Researcher: A tryptophan sits at one edge of this site, on a TOG domain-containing protein from flowering plants (Mesangiospermae). We start from a 69-residue minibinder.

Target: MTAADIFKAYGERIVDTMDPMLLQLLLKSSQDKRFVCEAAERSLTAMTTWVSPALLLPKLQPYLKNRNPRIRAKASMCFSRSVPNLGADGIQEYGLEKLIQIAASQLSDQLPESREAARALIVELQTVHDKKSTVATGENPEETTTTTASSWEQFCQSKLSPLSAQAVLRVTNAAPRGDDGLLLGS

Starting binder: MEEFVKIFIEFLEAFEEVPEDISEEEKEELIELAESLFKDIAEIMPPEVREELEEAMEKAIEKVKSAGQ

Predicted structure:
Amino acid sequence: MTAADIFKAYGERIVDTMDPMLLQLLLKSSQDKRFVCEAAERSLTAMTTWVSPALLLPKLQPYLKNRNPRIRAKASMCFSRSVPNLGADGIQEYGLEKLIQIAASQLSDQLPESREAARALIVELQTVHDKKSTVATGENPEETTTTTASSWEQFCQSKLSPLSAQAVLRVTNAAPRGDDGLLLGS
Amino acid sequence: MEEFVKIFIEFLEAFEEVPEDISEEEKEELIELAESLFKDIAEIMPPEVREELEEAMEKAIEKVKSAGQ
């Protein structure tokens, strides 16, 4: 057995290890038992802090469609906490279109925690979009201030259904403009 | 690898805050979860790290078992 065979075997076990851990933590954090829930949530928070979002986000994504609304809410909270850890370039590589579609779908979820997580994610994605648009042109940003819809509004309308785009734009119109995502309150 | 150690240690640190009125059912569930998480990470850890994590887990479990004495 070569060193390459050993590393390959360990690589597969590392990926396998994450799947059952994530499942157990999402299940336990969604229960009514207060202390078990709190312990599981501390672990999920640590997971979103320390695990690469490139690994974690694809594994969270199926749970955003789980039958149990409590599991969907916990997954949404983890998803929204983990996305900023990609950084602006990582968000573009993961897919800004994909992420806004995911966030829009959670904006109408049953539990308020899911909707709140979706709103926080939407504000983060707008910030990344607006900075990339300004940097990408590298030219006179004043040319984009004509009477047409904003670059963000055009993006949302092109990538989302009309109802989803309206809901997303309602969120970003309520957010303080010129603020770089400073979160105040719940 | 270090990420999973941190995640597990954060989980065990919650055991410092176990409430005095915790039910026996909830104690059992916490212990089972700790053992399940340890089992998941133990096979990918070096033996020295595995031994340290197991010792930390056993100490945390003892705290849970003694809660509400």

What holds them together?

Modeller: Every structure and outcome here is a computed prediction, with nothing measured. The binder's first helix runs from the target's Trp50 past Ala46 and Ala39 toward Phe35. Its second helix covers the target's Met21 and offers acidic side chains to Lys28 and Lys33.

Researcher: Each step swaps binder residues in the baseline, the best design so far. What do F15Y and E17W do?

Modeller: They bring a large predicted loss. No reliable binding position emerges. Phe15 has no stable target contact, while Glu17 forms a salt bridge with the target's Arg42, which tryptophan cannot do. Either swap could be responsible.

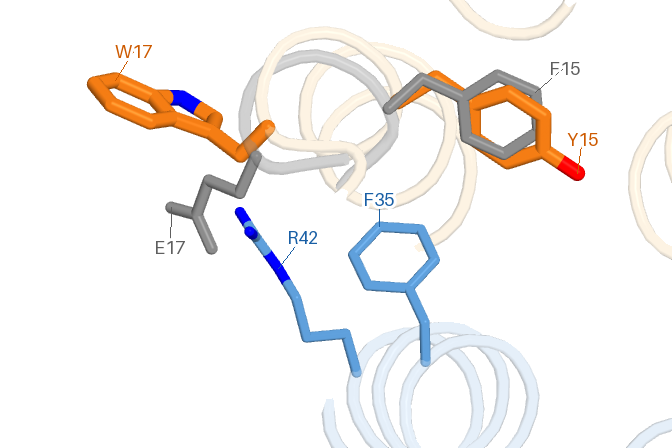
E17W and F15Y overlaid on the earlier pose near target Phe35 and Arg42, with old side chains gray, new ones orange and target residues blue. Each close-up shows one of several predicted models, with close polar atoms joined by dashes; only those that persist from model to model count as bonds in the text.

Researcher: What about K6Y, P19V and I41Y?

Modeller: Predicted affinity falls sharply. Tyr6 keeps the target's Trp50 and Tyr41 keeps its Met21, but Val19 only grazes its Phe35, which the binder's Ile22 now meets. Losing proline may loosen that loop, though the swaps aren't separable.

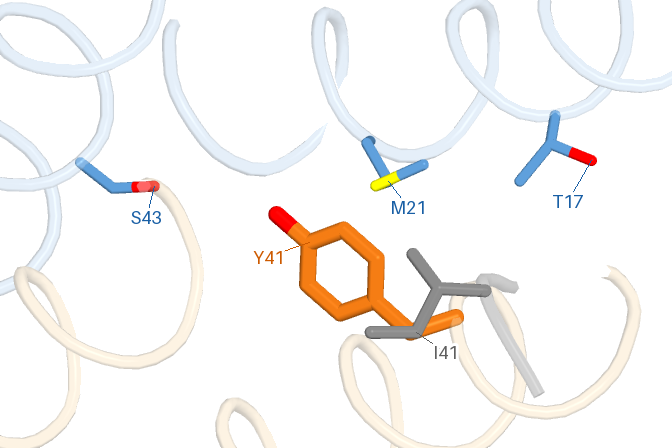
I41Y with target Thr17, Met21 and Ser43.

Researcher: And E3P alone?

Modeller: That is a predicted gain, and it becomes the baseline. Glu3 touches the target's Trp50 and Val51; Pro3 touches just Trp50. Proline fits the first turn of a helix, and its nonpolar ring may suit tryptophan better than a charge does. Farther off, the binder's Glu29 trades the target's Lys28 and Lys33 for Arg34.

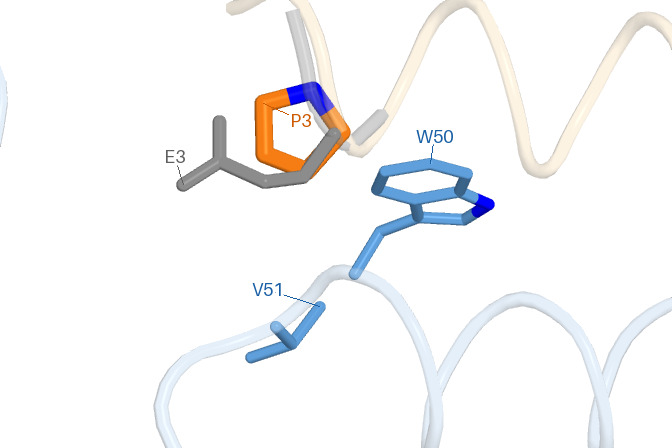
E3P with target Trp50 and Val51.

Researcher: With Pro3 in place, how does M1I fare?

Modeller: It is expected to hurt badly. Both side chains lie against the target's Tyr10, so the local contact doesn't explain it. Elsewhere, the binder loses its hold on the target's Arg34 and a backbone hydrogen bond with Thr17, while gaining contact with Lys33.

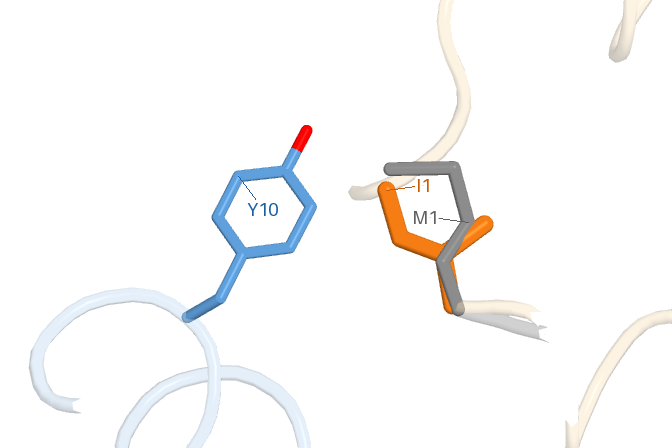
M1I with target Tyr10.

Researcher: L37M, in the second helix?

Modeller: Predicted affinity is essentially unchanged, so Leu37 stays. Both residues nestle against the target's Met21 and Leu25, and their similar size and greasiness probably make them interchangeable.

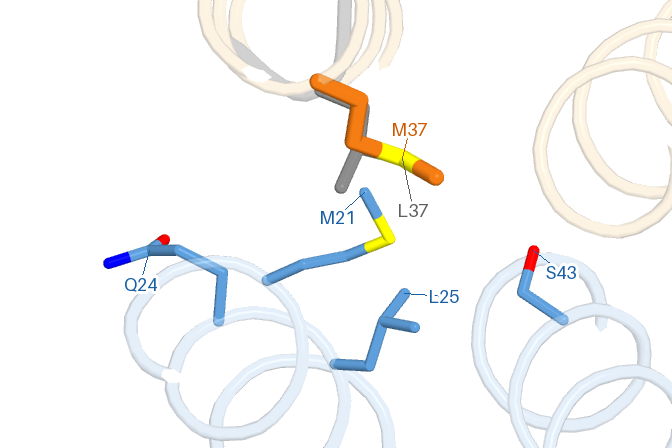
L37M with target Met21, Gln24, Leu25 and Ser43.

Researcher: E10T together with A14E?

Modeller: The pair is predicted to strengthen binding and joins the baseline. Thr10 keeps the target's Ala46 but gives up the salt bridge to Arg42. Glu14 takes over that bridge, as the binder's Glu17 also lets go, and adds the target's Phe35 to alanine's contacts. The acid may be better placed there, but neither swap is isolated.

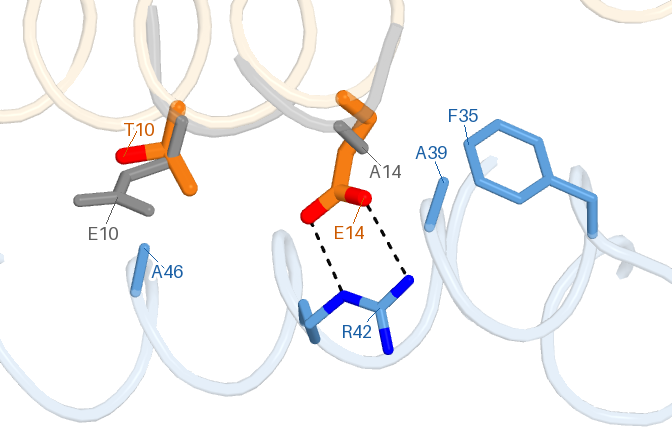
A14E and E10T with target Phe35, Ala39, Arg42 and Ala46.

Researcher: Now E17R, E29H and L33F?

Modeller: Predicted affinity drops steeply. Arg17 puts a positive charge beside the target's Arg42, and His29 forfeits salt bridges to its Lys28 and Arg34. Phe33 touches more of the target than leucine does, including Gln24, Val36 and Ala40, but the poorer charge match may outweigh that.

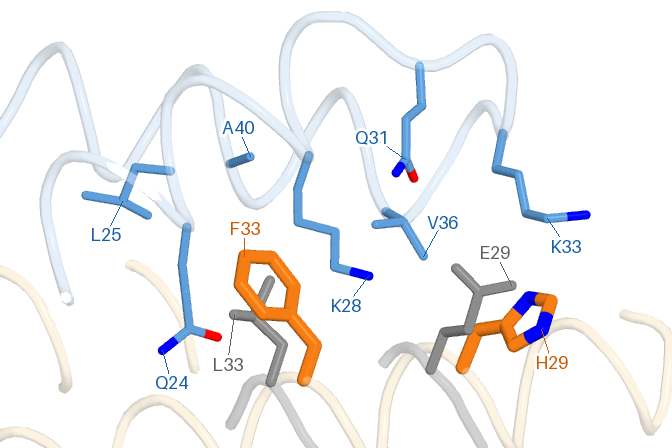
L33F and E29H with target Gln24, Leu25, Lys28, Gln31, Lys33, Val36 and Ala40.

Researcher: What happens with T10A, F11L and E14S?

Modeller: They are expected to help, and all are carried forward. Ala10 merely brushes the target. Leu11 keeps the target's Ala39 and, like the binder's Ile7, gains a backbone hydrogen bond with its Ser43. Ser14 stays against the target's Ala39 and Arg42, while the salt bridge returns to the binder's Glu17. Together, the smaller side chains may let the helix settle closer.

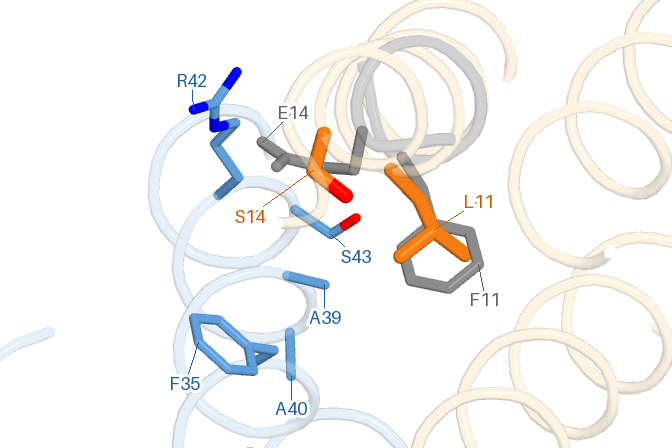
E14S and F11L with target Phe35, Ala39, Ala40, Arg42 and Ser43.

Researcher: Does L37M behave differently on this baseline?

Modeller: Again there is no real predicted change, and it isn't kept. Met37 reaches the target's Leu25 as well as Met21, but the binder's Asp40 and Ile41 slip off Met21, perhaps an even trade.

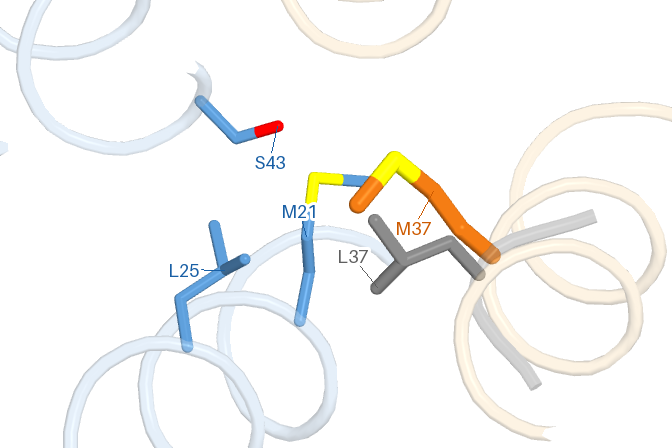
L37M with target Met21, Leu25 and Ser43.

Researcher: K6M, I7N and E43R?

Modeller: These are predicted to weaken binding greatly. Met6 still meets the target's Trp50. Asn7 adds a hydrogen bond to its Ser43 but loses Met21, and brings a polar group into a largely nonpolar patch. Arg43 loses Glu43's backbone hydrogen bond with the target's Arg13, possibly through repulsion. Either of those last swaps is a plausible cause.

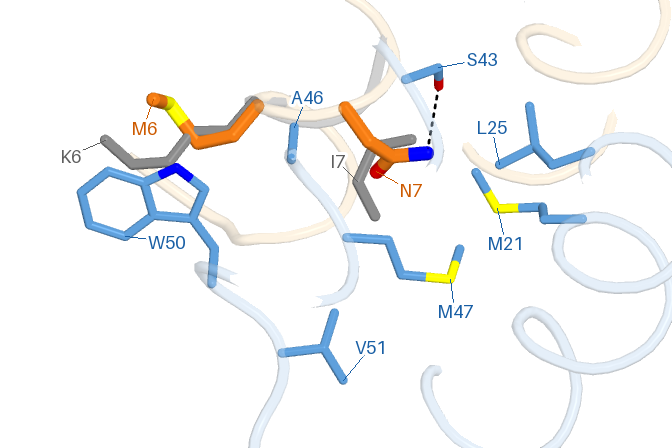
I7N and K6M with target Met21, Leu25, Ser43, Ala46, Met47, Trp50 and Val51.

Researcher: K6E with E25D?

Modeller: Predicted affinity holds level, and the baseline stands. Glu6 rests on the target's Trp50 as lysine does, suggesting the charge matters little. The shorter Asp25 loses the salt bridge to the target's Lys33 at no evident net cost.

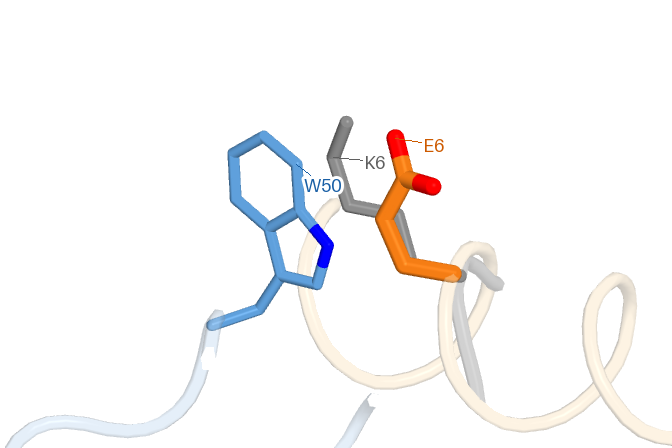
K6E with target Trp50.

Researcher: And L37S by itself?

Modeller: A large predicted loss follows. Serine scarcely reaches the target's Met21, which leucine covers. Since methionine is tolerated, this position appears to need a sizeable nonpolar side chain.

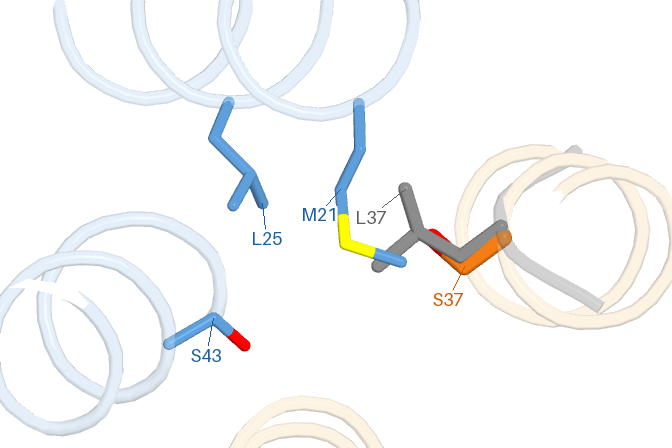
L37S with target Met21, Leu25 and Ser43.

Researcher: How about F4P, K6E and L37M?

Modeller: That combination is expected to hurt. Phe4 spans the target's Ile14, Thr17, Met18 and Met21, whereas Pro4 retains only Met21. Glu6 and Met37 keep their partners and appear in earlier neutral steps, so lost coverage at position 4 is the likeliest cause.

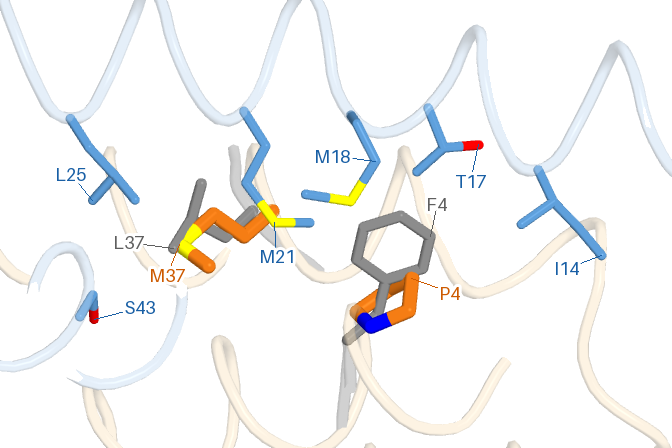
F4P and L37M with target Ile14, Thr17, Met18, Met21, Leu25 and Ser43.

Researcher: F4L, D40E and I44L?

Modeller: The prediction is neither gain nor loss, so none is kept. Leu4 gives up the target's Ile14 and Thr17 but holds Met18 and Met21, which may be enough. Glu40 and Leu44, both conservative swaps, preserve their predecessors' contacts.

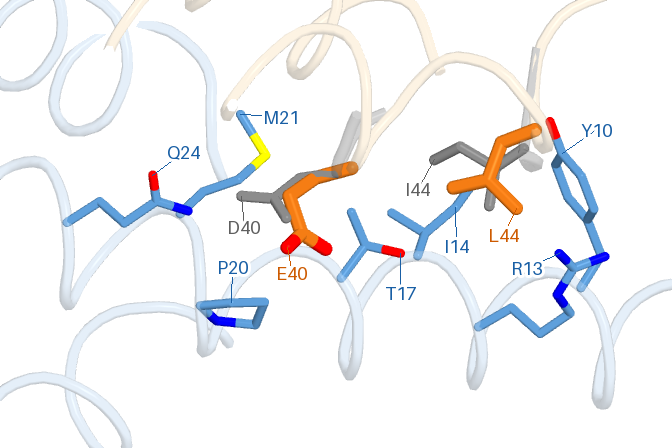
I44L and D40E with target Tyr10, Arg13, Ile14, Thr17, Pro20, Met21 and Gln24.

Researcher: L33K, L37M and E43D?

Modeller: Predicted affinity plunges, and the binder can't be placed with any certainty. Its Leu33 lies against the target's Leu25 and Lys28, so lysine would bring charge to a nonpolar contact and face another positive group. That seems the likeliest trouble, though shortening the binder's Glu43 beside the target's Arg13 could contribute.

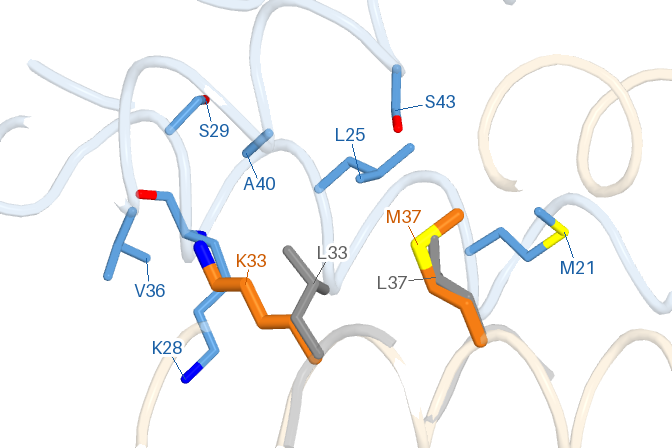
L33K and L37M overlaid on the earlier pose, with target Met21, Leu25, Lys28, Ser29, Val36, Ala40 and Ser43.

Researcher: What of K6F, I7Y and L30I?

Modeller: They are predicted to weaken binding considerably. Phe6 keeps the target's Trp50, and Ile30 adds its Phe35 and Ala39 to the Val36 contact. But Tyr7 loses the target's Ala46, and the binder's Phe4 leaves both Met18 and Met21. The bulky rings may push this end of the helix out of place.

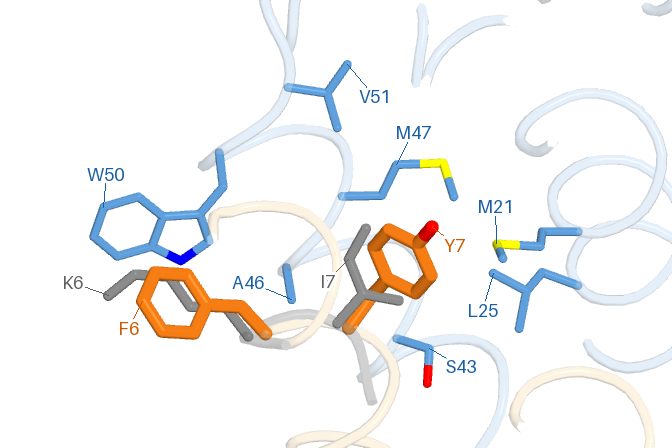
I7Y and K6F with target Met21, Leu25, Ser43, Ala46, Met47, Trp50 and Val51.

Researcher: S36T with L37M?

Modeller: Predicted binding stays about where it is, as does the baseline. Ser36 only skims the target's Gln24, and Thr36 makes no lasting contact. Met37 again picks up the target's Leu25 while the binder's Asp40 and Ile41 lose Met21.

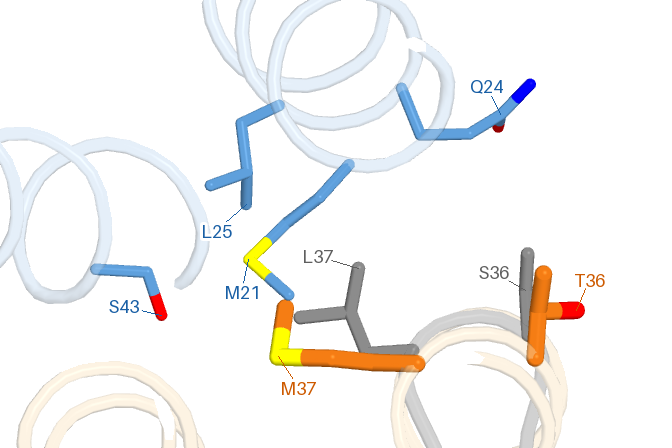
L37M and S36T with target Met21, Gln24, Leu25 and Ser43.

Researcher: And K6E with D40I?

Modeller: Predicted affinity hardly moves, so neither is adopted. Glu6 keeps the target's Trp50, and Ile40 lies over its Pro20 and Met21 just as aspartate does. Position 40 seems to accept either acidic or nonpolar side chains.

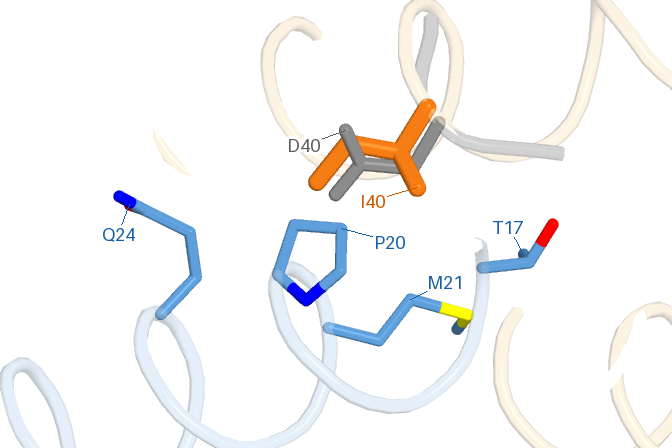
D40I with target Thr17, Pro20, Met21 and Gln24.

Researcher: Which design comes out best?

Modeller: The one carrying E3P, E10A, F11L and A14S relative to the start. It shows a large predicted gain, with a confidently modelled interface.

Final binder: MEPFVKIFIALLESFEEVPEDISEEEKEELIELAESLFKDIAEIMPPEVREELEEAMEKAIEKVKSAGQ

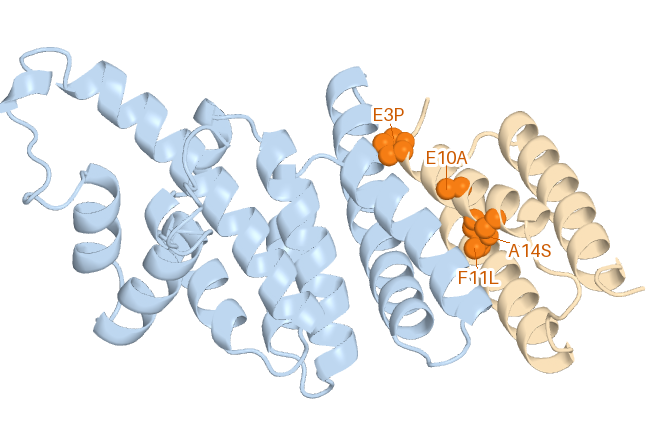
The final complex, with the target pale blue, the binder pale orange and side chains that differ from the start as orange spheres.

Researcher: So what does this target want from a binder?

Modeller: The predictions favor nonpolar cover around the target's Met21, from the binder's Phe4, Ile7, Leu37 and Ile41, with Leu33 on the target's Leu25 and Ile44 near its Ile14. Leucine appears acceptable at 4 and methionine at 37. They favor proline at 3 beside the target's Trp50 and, as a set, the compact Ala10, Leu11 and Ser14 along the helix bearing the target's Ser43.

Around that core, the favored design sets Glu17 against the target's Arg42, and Glu29 and Glu32 against its lysines, with Pro19 on its Phe35. Binder positions 6 and 40 look more forgiving.

The predictions argue against serine at 37 and isoleucine at 1. Less firmly, because those swaps come in groups, they disfavor proline at 4, asparagine or tyrosine at 7, and positive charges at 17, 33 or 43, facing the target's own basic residues.